# A helical minibinder for an Acinetobacter Arc-like DNA binding domain protein

The surface covered by this binder ran along a helical stretch of the target, an Arc-like DNA binding domain protein from Acinetobacter, and took in its C-terminal helix and tail. Aromatic and aliphatic side chains filled the middle, with charged groups toward the ends. The 84-residue minibinder lay across it with two helices.

Target sequence: MSNQADHTIVRLRVPPELKKQIEESAEQNNRSQSAEMVARLEKSFESFTTESVDFAHGYLSAYLRMQTAIYYHAISDLEKEYKKNPSPEVVQELKRYKVLLDETHRLIEQHNNDVQRFNGAQNKEKLLSYINELPD

Starting binder sequence: MKLSKKNRKALRRRAIREAGEEIRMYLEQLEEFFRKFRNADKNSKDRFAAYRELDKMLHRFQRKLKKFARLVYDVLDDDDDDDD

A model of the two together, with the target as the first chain:
């Protein structure tokens, strides 16, 4: 059990709604409001899993941005090639990249909307859904 | 006891950090290759071959991302079971 002499006092002005939540949570956990706040602050600094989910969403975003850039530039170059030297092979490649870019755009839009709408627990479930939808 | 609950969590966290480092390094390689390609003056055949190579690198990046996400998911499931 820690020595109270090692603790410092930090004063916070707390909105009434948050104060009530702290009171209710402290009662449920059978501890003082101070102990409840300290436990929650300590837990908030234990962010490995939250950071890992955030990193995964960041890497997914980076993947989708790179995919967009590559496919956009491939389409641009193929359109220039078609104007110079029309061929069935160029049309086939254009069609392929346009389909891939369309799918990438849909994923980006859905991912952006979901990240803005959902909190951490829901983001965990959404992350796995997006990862499983990526092509092999 | 060799694989206590605390030790299993530590091993999984290390695996996540290592997989994250691998992704970051690969993303840097992919970005560098694409930047060099965009700045290079290449004929049409070489440009389209480079786009196919970039697409292969994207698939490899996607596989690394899947590995990372599955490792993260496994840790979150264990933490949820410890709730209370």
């Amino acid at each position: 059990m820690s020595n109270q002499a090692d603790h410092t006092i930090v004063r916070l002005r707390v909105p009434p709604e948050l104060k009530k939540q702290i009171e209710e949570s402290a009662e449920q956990n059978n501890r003082s409001q101070s102990a409840e706040m300290v436990a929650r602050l300590e837990k908030s600094f234990e962010s490995f899993t939250t950071e890992s989910v955030d990193f995964a969403h960041g890497y997914l975003s980076a993947y989708l941005r790179m995919q967009t850039a590559i496919y956009y530039h491939a389409i641009s170059d193929l359109e220039k090639e078609y104007k110079k030297n029309p061929s069935p092979e160029v049309v086939q490649e254009l069609k392929r990249y346009k389909v891939l870019l369309d799918e990438t755009h849909r994923l980006i839009e859905q991912h952006n909307n979901d990240v803005q709408r959902f909190n951490g627990a829901q983001n965990k479930e959404k992350l796995l859904s997006y990862i499983n939808e990526l092509p092999d | 006891m060799k694989l206590s609950k605390k030790n299993r969590k530590a091993l999984r966290r290390r695996a996540i950090r290592e997989a994250g480092e691998e992704i970051r390094m690969y993303l840097e390689q992919l970005e560098e290759f694409f930047r060099k390609f965009r700045n290079a003056d290449k004929n049409s055949k070489d440009r389209f071959a480079a786009y196919r190579e970039l697409d292969k690198m994207l698939h490899r990046f996607q596989r690394k991302l899947k590995k990372f996400a599955r490792l993260v998911y496994d840790v979150l499931d264990d933490d949820d079971d410890d709730d209370d």

All structures and binding changes described here were predicted by computation, and none was observed experimentally. Each round made substitutions in the reference, meaning the best binder so far, and only an improvement replaced it.

## Round 1: Arg13Gln + Phe34Ile

In the binder's first helix, Arg13 rested against target Phe48, while Phe34 spanned target Met66, Ala69, Ile70 and His73. When Arg13Gln + Phe34Ile was introduced, predicted binding weakened. Gln13 still reached target Phe48, but Ile34 made no lasting contact. The shorter, branched side chain probably could not cover the ring's patch, though the substitutions were not tested separately.

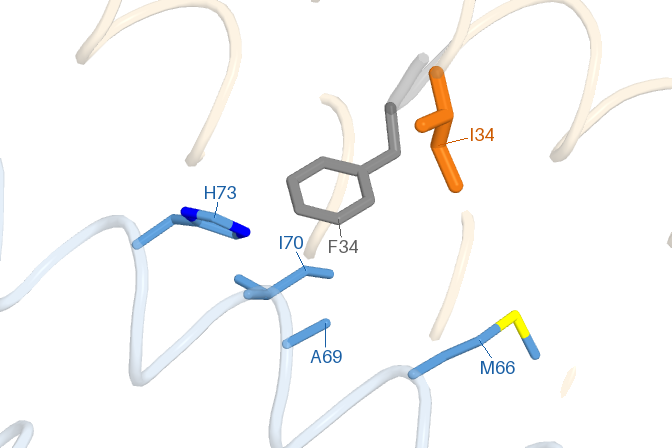
Phe34Ile beside target Met66, Ala69, Ile70 and His73, with the old side chain gray, the new one orange and target residues blue. Each close-up shows one of several predicted models, with close polar atoms joined by dashes; the text goes by what most predictions agree on, which may be fewer bonds.

## Round 2: Gln62Ile + Val72Ala

In the second helix, binder Gln62 lay against target Tyr63 and Leu134 and hydrogen-bonded to the backbone of Pro135. Binder Val72 touched target Ser52. Edited by Gln62Ile + Val72Ala, the binder was expected to bind less strongly. Ile62 kept the packing and reached target Asp136, but its side chain could not hydrogen-bond, while Ala72 only grazed Ser52. Either loss could have mattered.

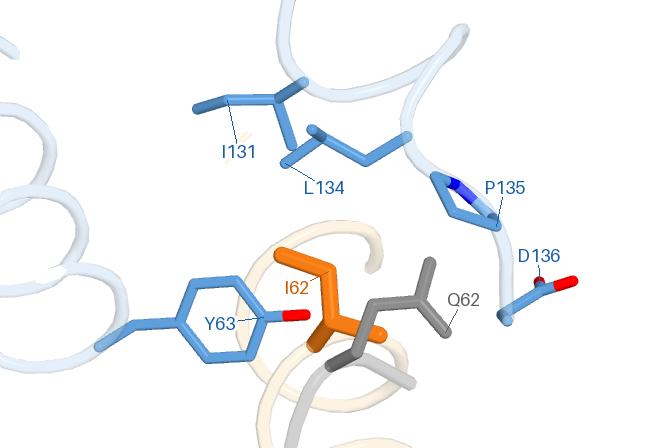
Gln62Ile with target Tyr63, Leu134, Pro135 and Asp136.

## Round 3: Arg17Lys + Gln62Glu

Binder Arg17, in the first helix, only brushed target Phe48, whereas Gln62 hydrogen-bonded to the target's tail. For the Arg17Lys + Gln62Glu variant, the computed strength of binding shrank. Lys17 remained peripheral. Glu62 lost the bond to target Pro135 and placed a negative charge near Asp136, making it the likelier cause.

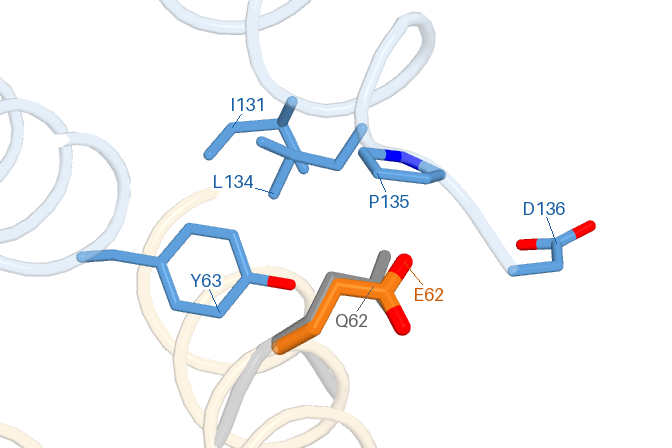
Gln62Glu with target Tyr63, Leu134, Pro135 and Asp136.

## Round 4: Leu30Gly

Binder Leu30 sat in the first helix against target Met66. The binder with Leu30Gly was a weaker predicted hit than the reference. Glycine scarcely reached Met66, and binder Glu31 and Phe34 lost touch with it too. Removing the side chain probably opened a gap in the hydrophobic packing, and glycine also tends to destabilize helices.

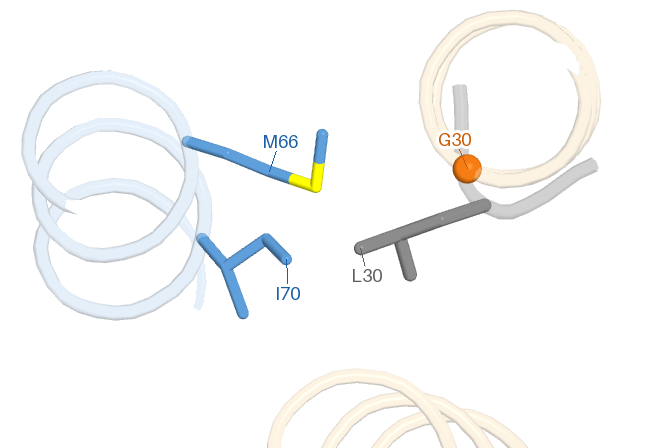
Leu30Gly beside target Met66 and Ile70.

## Round 5: Asp79Glu

Binder Asp79, near the end of the second helix, made only glancing contact with target Thr49. For modelled binding, Asp79Glu was inconsequential, and it was not kept. Glu79 was just as marginal, as might be expected when an acid on the rim is lengthened without changing its charge.

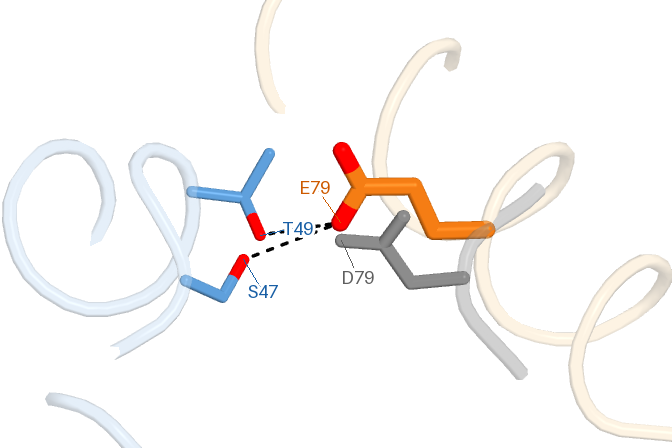
Asp79Glu near target Ser47 and Thr49.

## Round 6: Tyr51Met

Binder Tyr51, in the second helix, lay over target His73, Ala74 and Asp77, hydrogen-bonding to Asp77 and the His73 backbone. The predicted interaction between the target and the Tyr51Met variant suffered. Met51 touched His73 and Ala74 but formed neither bond. Nearby, binder Asp55 lost its hydrogen bond to target Tyr71 and its salt bridge to Arg96. A nonpolar chain may have been a poor match for these polar surroundings.

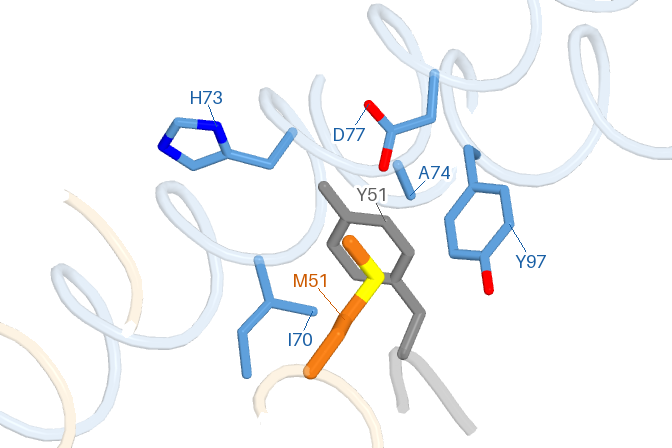
Tyr51Met with target His73, Ala74, Asp77 and Tyr97.

## Round 7: Leu65Lys + Tyr73Glu

Farther along the second helix, binder Leu65 nestled among target Tyr59, Leu60 and Ile131, and binder Tyr73 leaned on target Leu128. When Leu65Lys + Tyr73Glu was introduced, computed binding weakened. The binder shifted position, leaving Lys65 against only Leu60, while Glu73 formed a salt bridge with target Arg117. Putting charges at two hydrophobic contacts probably cost more than that bridge returned.

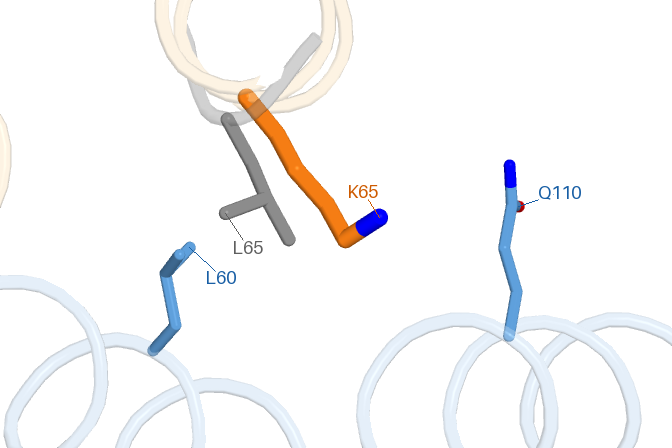
Leu65Lys with target Leu60 and Gln110, the old binder laid onto the new pose.

## Round 8: Glu31Ala

Binder Glu31, in the first helix, lay alongside target Met66. With Glu31Ala, the binder was predicted to bind less strongly. Ala31 hardly reached Met66, and binder Leu58 also lost contact with it, although new hydrogen bonds appeared elsewhere. Glutamate's methylene groups may have helped enclose the methionine, a useful role even for a charged residue.

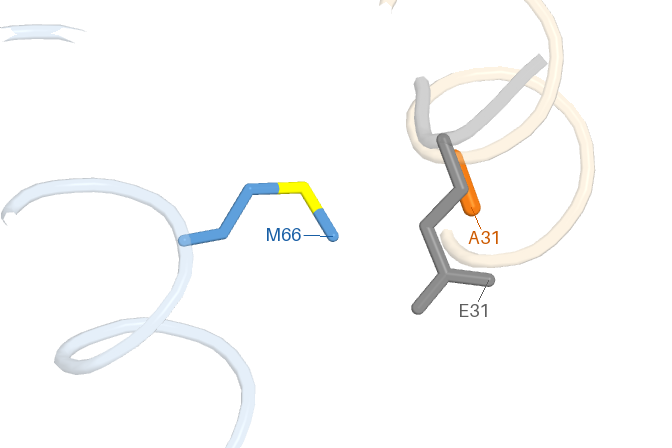
Glu31Ala beside target Met66.

## Round 9: Gly20Tyr + Leu65Val

Binder Gly20, in the first helix, just skirted target Tyr59, which binder Leu65 contacted along with Leu60 and Ile131. For the Gly20Tyr + Leu65Val variant, predicted binding strength shrank sharply. No reliable bound arrangement emerged, so contacts could not explain the result. A bulky ring in place of glycine might have crowded Tyr59, or valine might have underfilled the leucine's site.

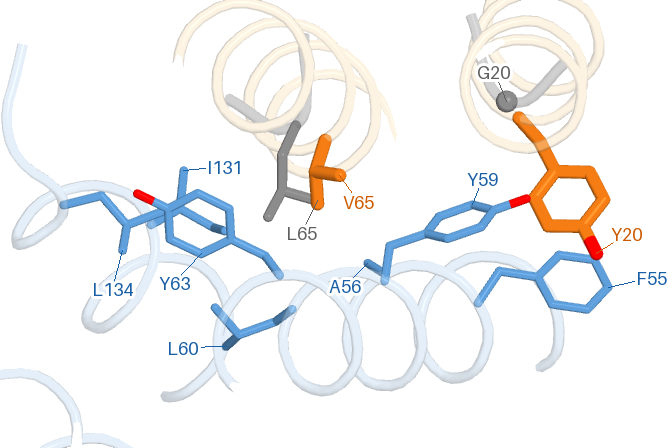
Gly20Tyr + Leu65Val laid onto the earlier design's pose, with target Phe55, Tyr59, Leu60 and Ile131.

## Round 10: Leu54Tyr + Leu76Ser

In the second helix, binder Leu54 met target Ile70, and binder Leu76 touched target Thr49 and Lys124. The binder with Leu54Tyr + Leu76Ser came out as a weaker hit in the prediction. Ser76 kept its neighbours and added a hydrogen bond to Lys124. Tyr54 reached target Met66 as well as Ile70, but binder Phe34 lost both. The new ring may have displaced Phe34, though the smaller serine could share the blame.

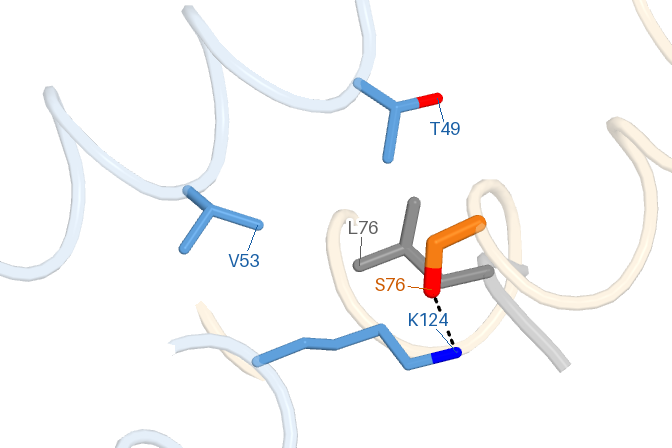
Leu76Ser with target Thr49, Val53 and Lys124.

## Round 11: Ile23Phe

Binder Ile23, in the first helix, rested against target Tyr59. For predicted binding, Ile23Phe was very harmful. Phe23 still touched Tyr59, and the scattered gains and losses elsewhere did not account for so large a drop. One possibility is that the space suited a compact aliphatic side chain but could not comfortably hold a ring.

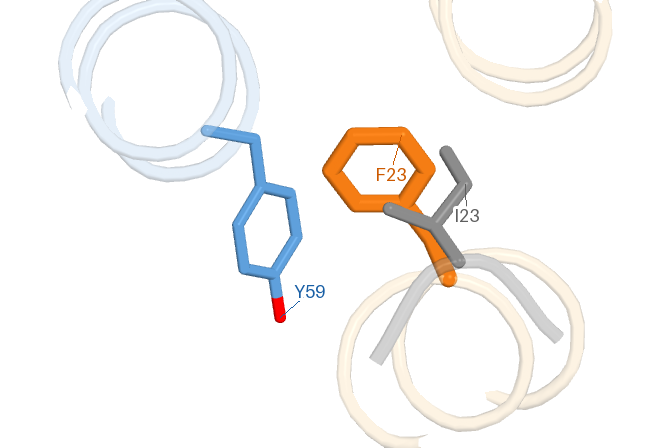
Ile23Phe beside target Tyr59.

## Round 12: Phe34Gln

Binder Phe34 covered target Met66, Ala69, Ile70 and His73. The modelled interaction with the Phe34Gln variant suffered. Gln34 only skimmed Met66 and Ala69. This substitution stood alone and echoed the one to isoleucine, suggesting that the patch needed a broad hydrophobic face that neither replacement supplied.

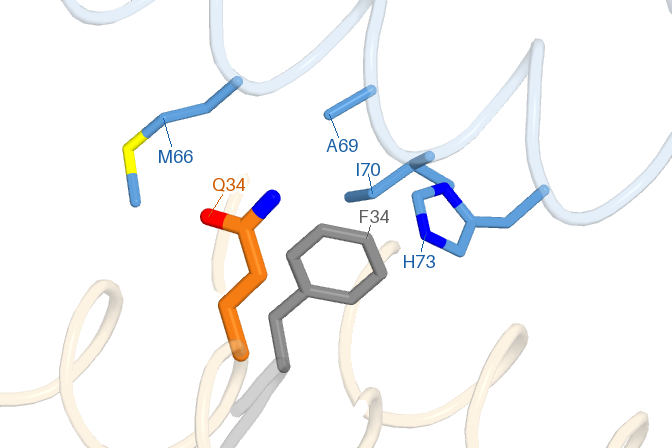
Phe34Gln with target Met66, Ala69, Ile70 and His73.

## Round 13: Tyr51Gln

Binder Tyr51 hydrogen-bonded to target Asp77 and the His73 backbone and also touched Ala74. When Tyr51Gln was introduced, predicted binding improved, and this variant became the reference. Gln51 gave up both bonds and settled against target Ala74 and Tyr97. Binder Phe37 now reached target His73, and binder Arg24 hydrogen-bonded to target Tyr59.

The tyrosine's bonds were evidently dispensable. Since methionine had fared worse, removing the ring was probably not enough, and a smaller side chain that remained polar may have fitted best.

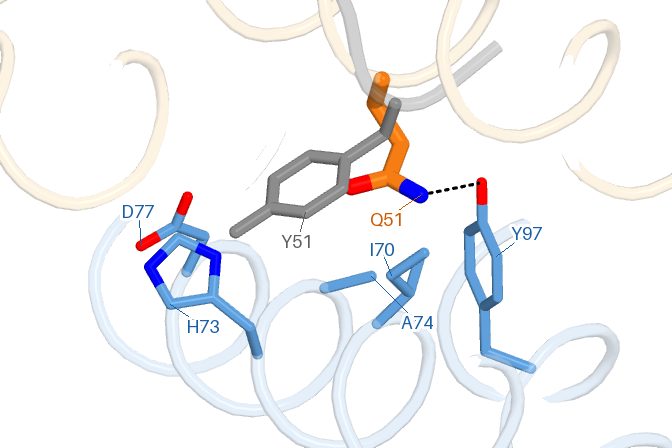
Tyr51Gln with target His73, Ala74, Asp77 and Tyr97.

## Round 14: Phe37Gln + Gln62Arg

In the new reference, binder Phe37 touched target His73 from the first helix. Binder Gln62 lay against target Tyr63, Leu134 and Pro135, hydrogen-bonding to Tyr63 and the Pro135 backbone. Edited by Phe37Gln + Gln62Arg, the binder was expected to bind more strongly, and both substitutions were carried forward.

Gln37 largely withdrew from His73, Arg62 preserved the glutamine's contacts, and binder Arg47 gained a salt bridge with target Glu81. A positive hydrogen-bond donor near target Asp136 would fit the earlier result with glutamate, but Arg62 formed no salt bridge there, and neither substitution could be credited alone.

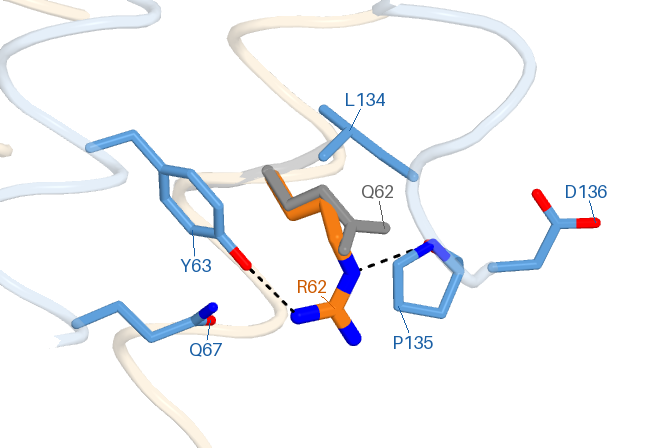
Gln62Arg with target Tyr63, Leu134, Pro135 and Asp136.

## Round 15: Ala69Lys

Binder Ala69, in the second helix, sat against Leu127 and Ile131 of the target's C-terminal helix. For the Ala69Lys variant, computed binding strength shrank. Lys69 touched target Leu128 and Ile131 and hydrogen-bonded to Asn132. However, binder Leu65 lost target Ile131, and binder Lys66 lost its packing and backbone bond with target Leu134. The longer chain probably disturbed a close fit that alanine allowed.

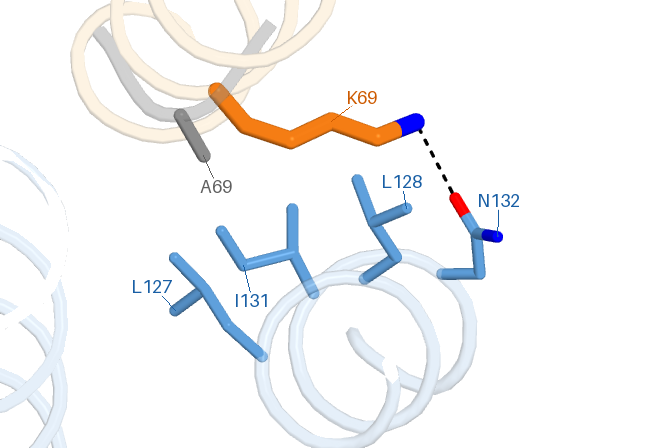
Ala69Lys with target Leu127, Leu128, Ile131 and Asn132.

## Round 16: Asp80Ile

Binder Asp80, in the acidic end of the chain, formed a salt bridge with target Lys124. The binder with Asp80Ile was predicted to be a comparable hit, and the reference stayed. Ile80 had no persistent target contact. The bridge apparently contributed little, as is common for charge pairs at a water-exposed edge.

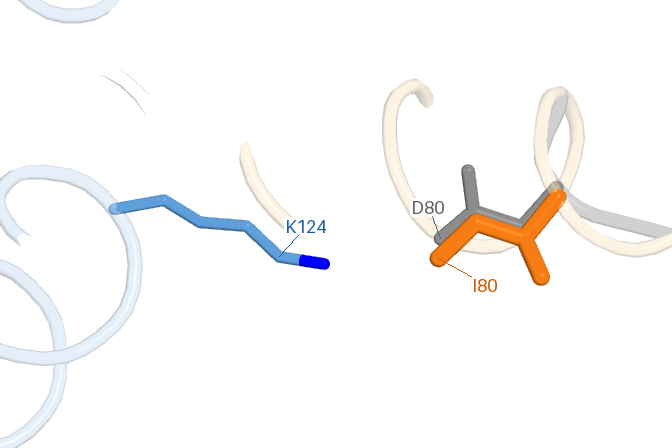
Asp80Ile near target Lys124.

## Round 17: Phe61Leu + Arg62Ile

Binder Phe61 and Arg62 both contacted target Tyr63 from the second helix, and Arg62 also hydrogen-bonded to it and to the target's tail. For modelled binding, Phe61Leu + Arg62Ile was severely harmful. The variant could not be placed reliably on the target, leaving no contacts to interpret. Losing an aromatic neighbour and a hydrogen-bond donor together may have undermined the packing around Tyr63.

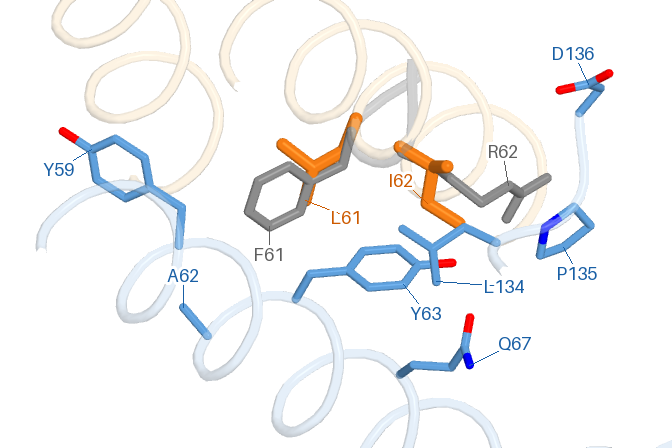
Phe61Leu + Arg62Ile laid onto the earlier design's pose, with target Tyr63, Leu134, Pro135 and Asp136.

## Round 18: Leu65Ile + Tyr73Met

Binder Leu65 now touched target Tyr59, Leu60, Tyr63 and Ile131, while binder Tyr73 met target Leu128. The predicted interaction with the Leu65Ile + Tyr73Met variant was essentially unaffected, and the pair was not adopted. Ile65 retained only the tyrosines, but Met73 spread across target Lys124, Leu127 and Leu128. Unlike the charged pair tried earlier, these residues stayed hydrophobic, and a gain at one site may have offset a loss at the other.

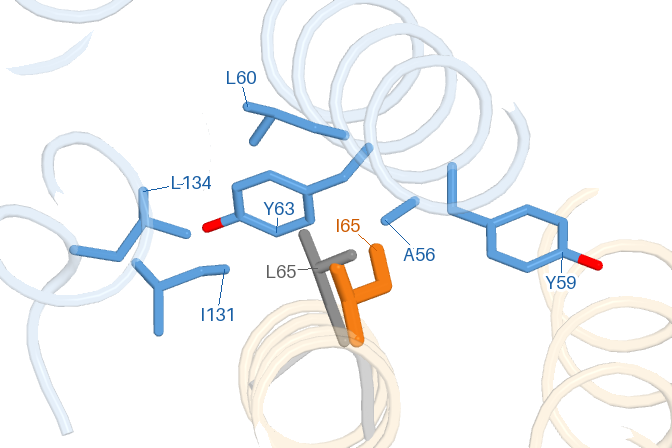
Leu65Ile with target Tyr59, Leu60, Tyr63 and Ile131.

## Round 19: Asp55Glu

Binder Asp55, in the second helix, formed a salt bridge with target Arg96 and both touched and hydrogen-bonded to Tyr97. When Asp55Glu was introduced, predicted binding was left essentially unchanged, and the reference stayed. Glu55 lost the bridge but kept its interactions with Tyr97, suggesting that the pairing with Arg96 was not essential.

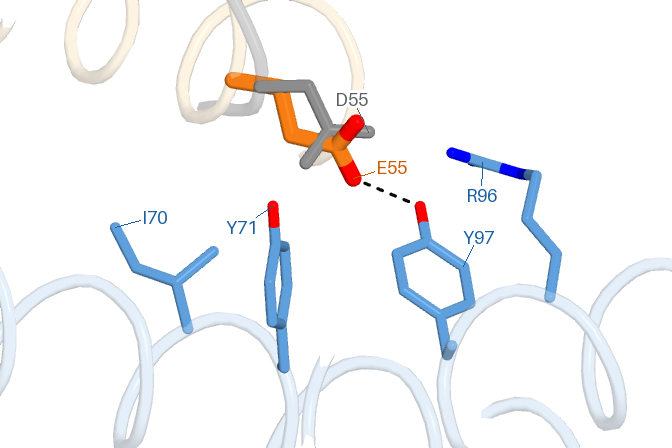
Asp55Glu with target Ile70, Tyr71, Arg96 and Tyr97.

## The resulting design

The best design came from round 14 and carried Phe37Gln + Tyr51Gln + Gln62Arg. It was predicted to bind far better than the starting binder, with a confidently modelled interface.

Final binder sequence: MKLSKKNRKALRRRAIREAGEEIRMYLEQLEEFFRKQRNADKNSKDRFAAQRELDKMLHRFRRKLKKFARLVYDVLDDDDDDDD

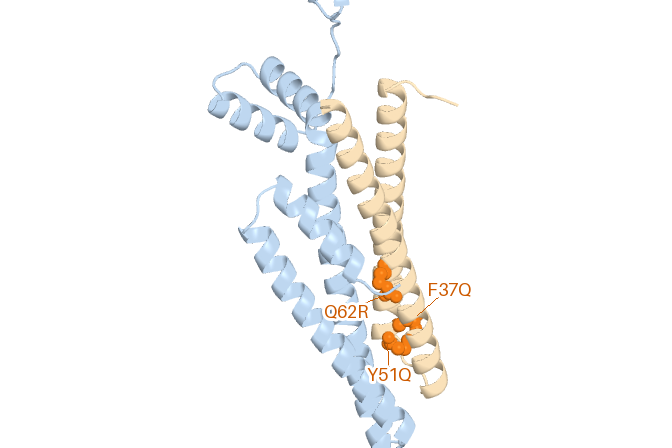
The whole final complex, with the target pale blue, the binder pale orange and the side chains that differ from the start as orange spheres.

## What the predictions favored on this target

The predictions favored close hydrophobic packing along the middle of the site. Around target Met66 and Ile70, that meant the ring of binder Phe34, the bulk of Leu30 and the length of Glu31. Target Tyr59 was better matched by isoleucine than phenylalanine at binder position 23. Toward the target's C-terminal helix, the favored pattern was a small residue at binder position 69, flanked by sizeable uncharged ones at 65 and 73.

Polar side chains suited two sites. At binder position 51, facing target Ala74 and Tyr97, glutamine was preferred to tyrosine or methionine. At position 62, the better designs had a long hydrogen-bond donor reaching target Tyr63 and the Pro135 backbone, with Phe61 alongside, although these positions were only changed in paired substitutions. Binder positions 79 and 80 tolerated the changes tried, and position 55 accepted either acid.

The predictions argued against trimming side chains around target Met66, adding bulk beside Tyr59 or Ile131, placing charges at hydrophobic contacts, and bringing an acid close to Asp136. A new hydrogen bond or salt bridge did not make up for disturbed packing.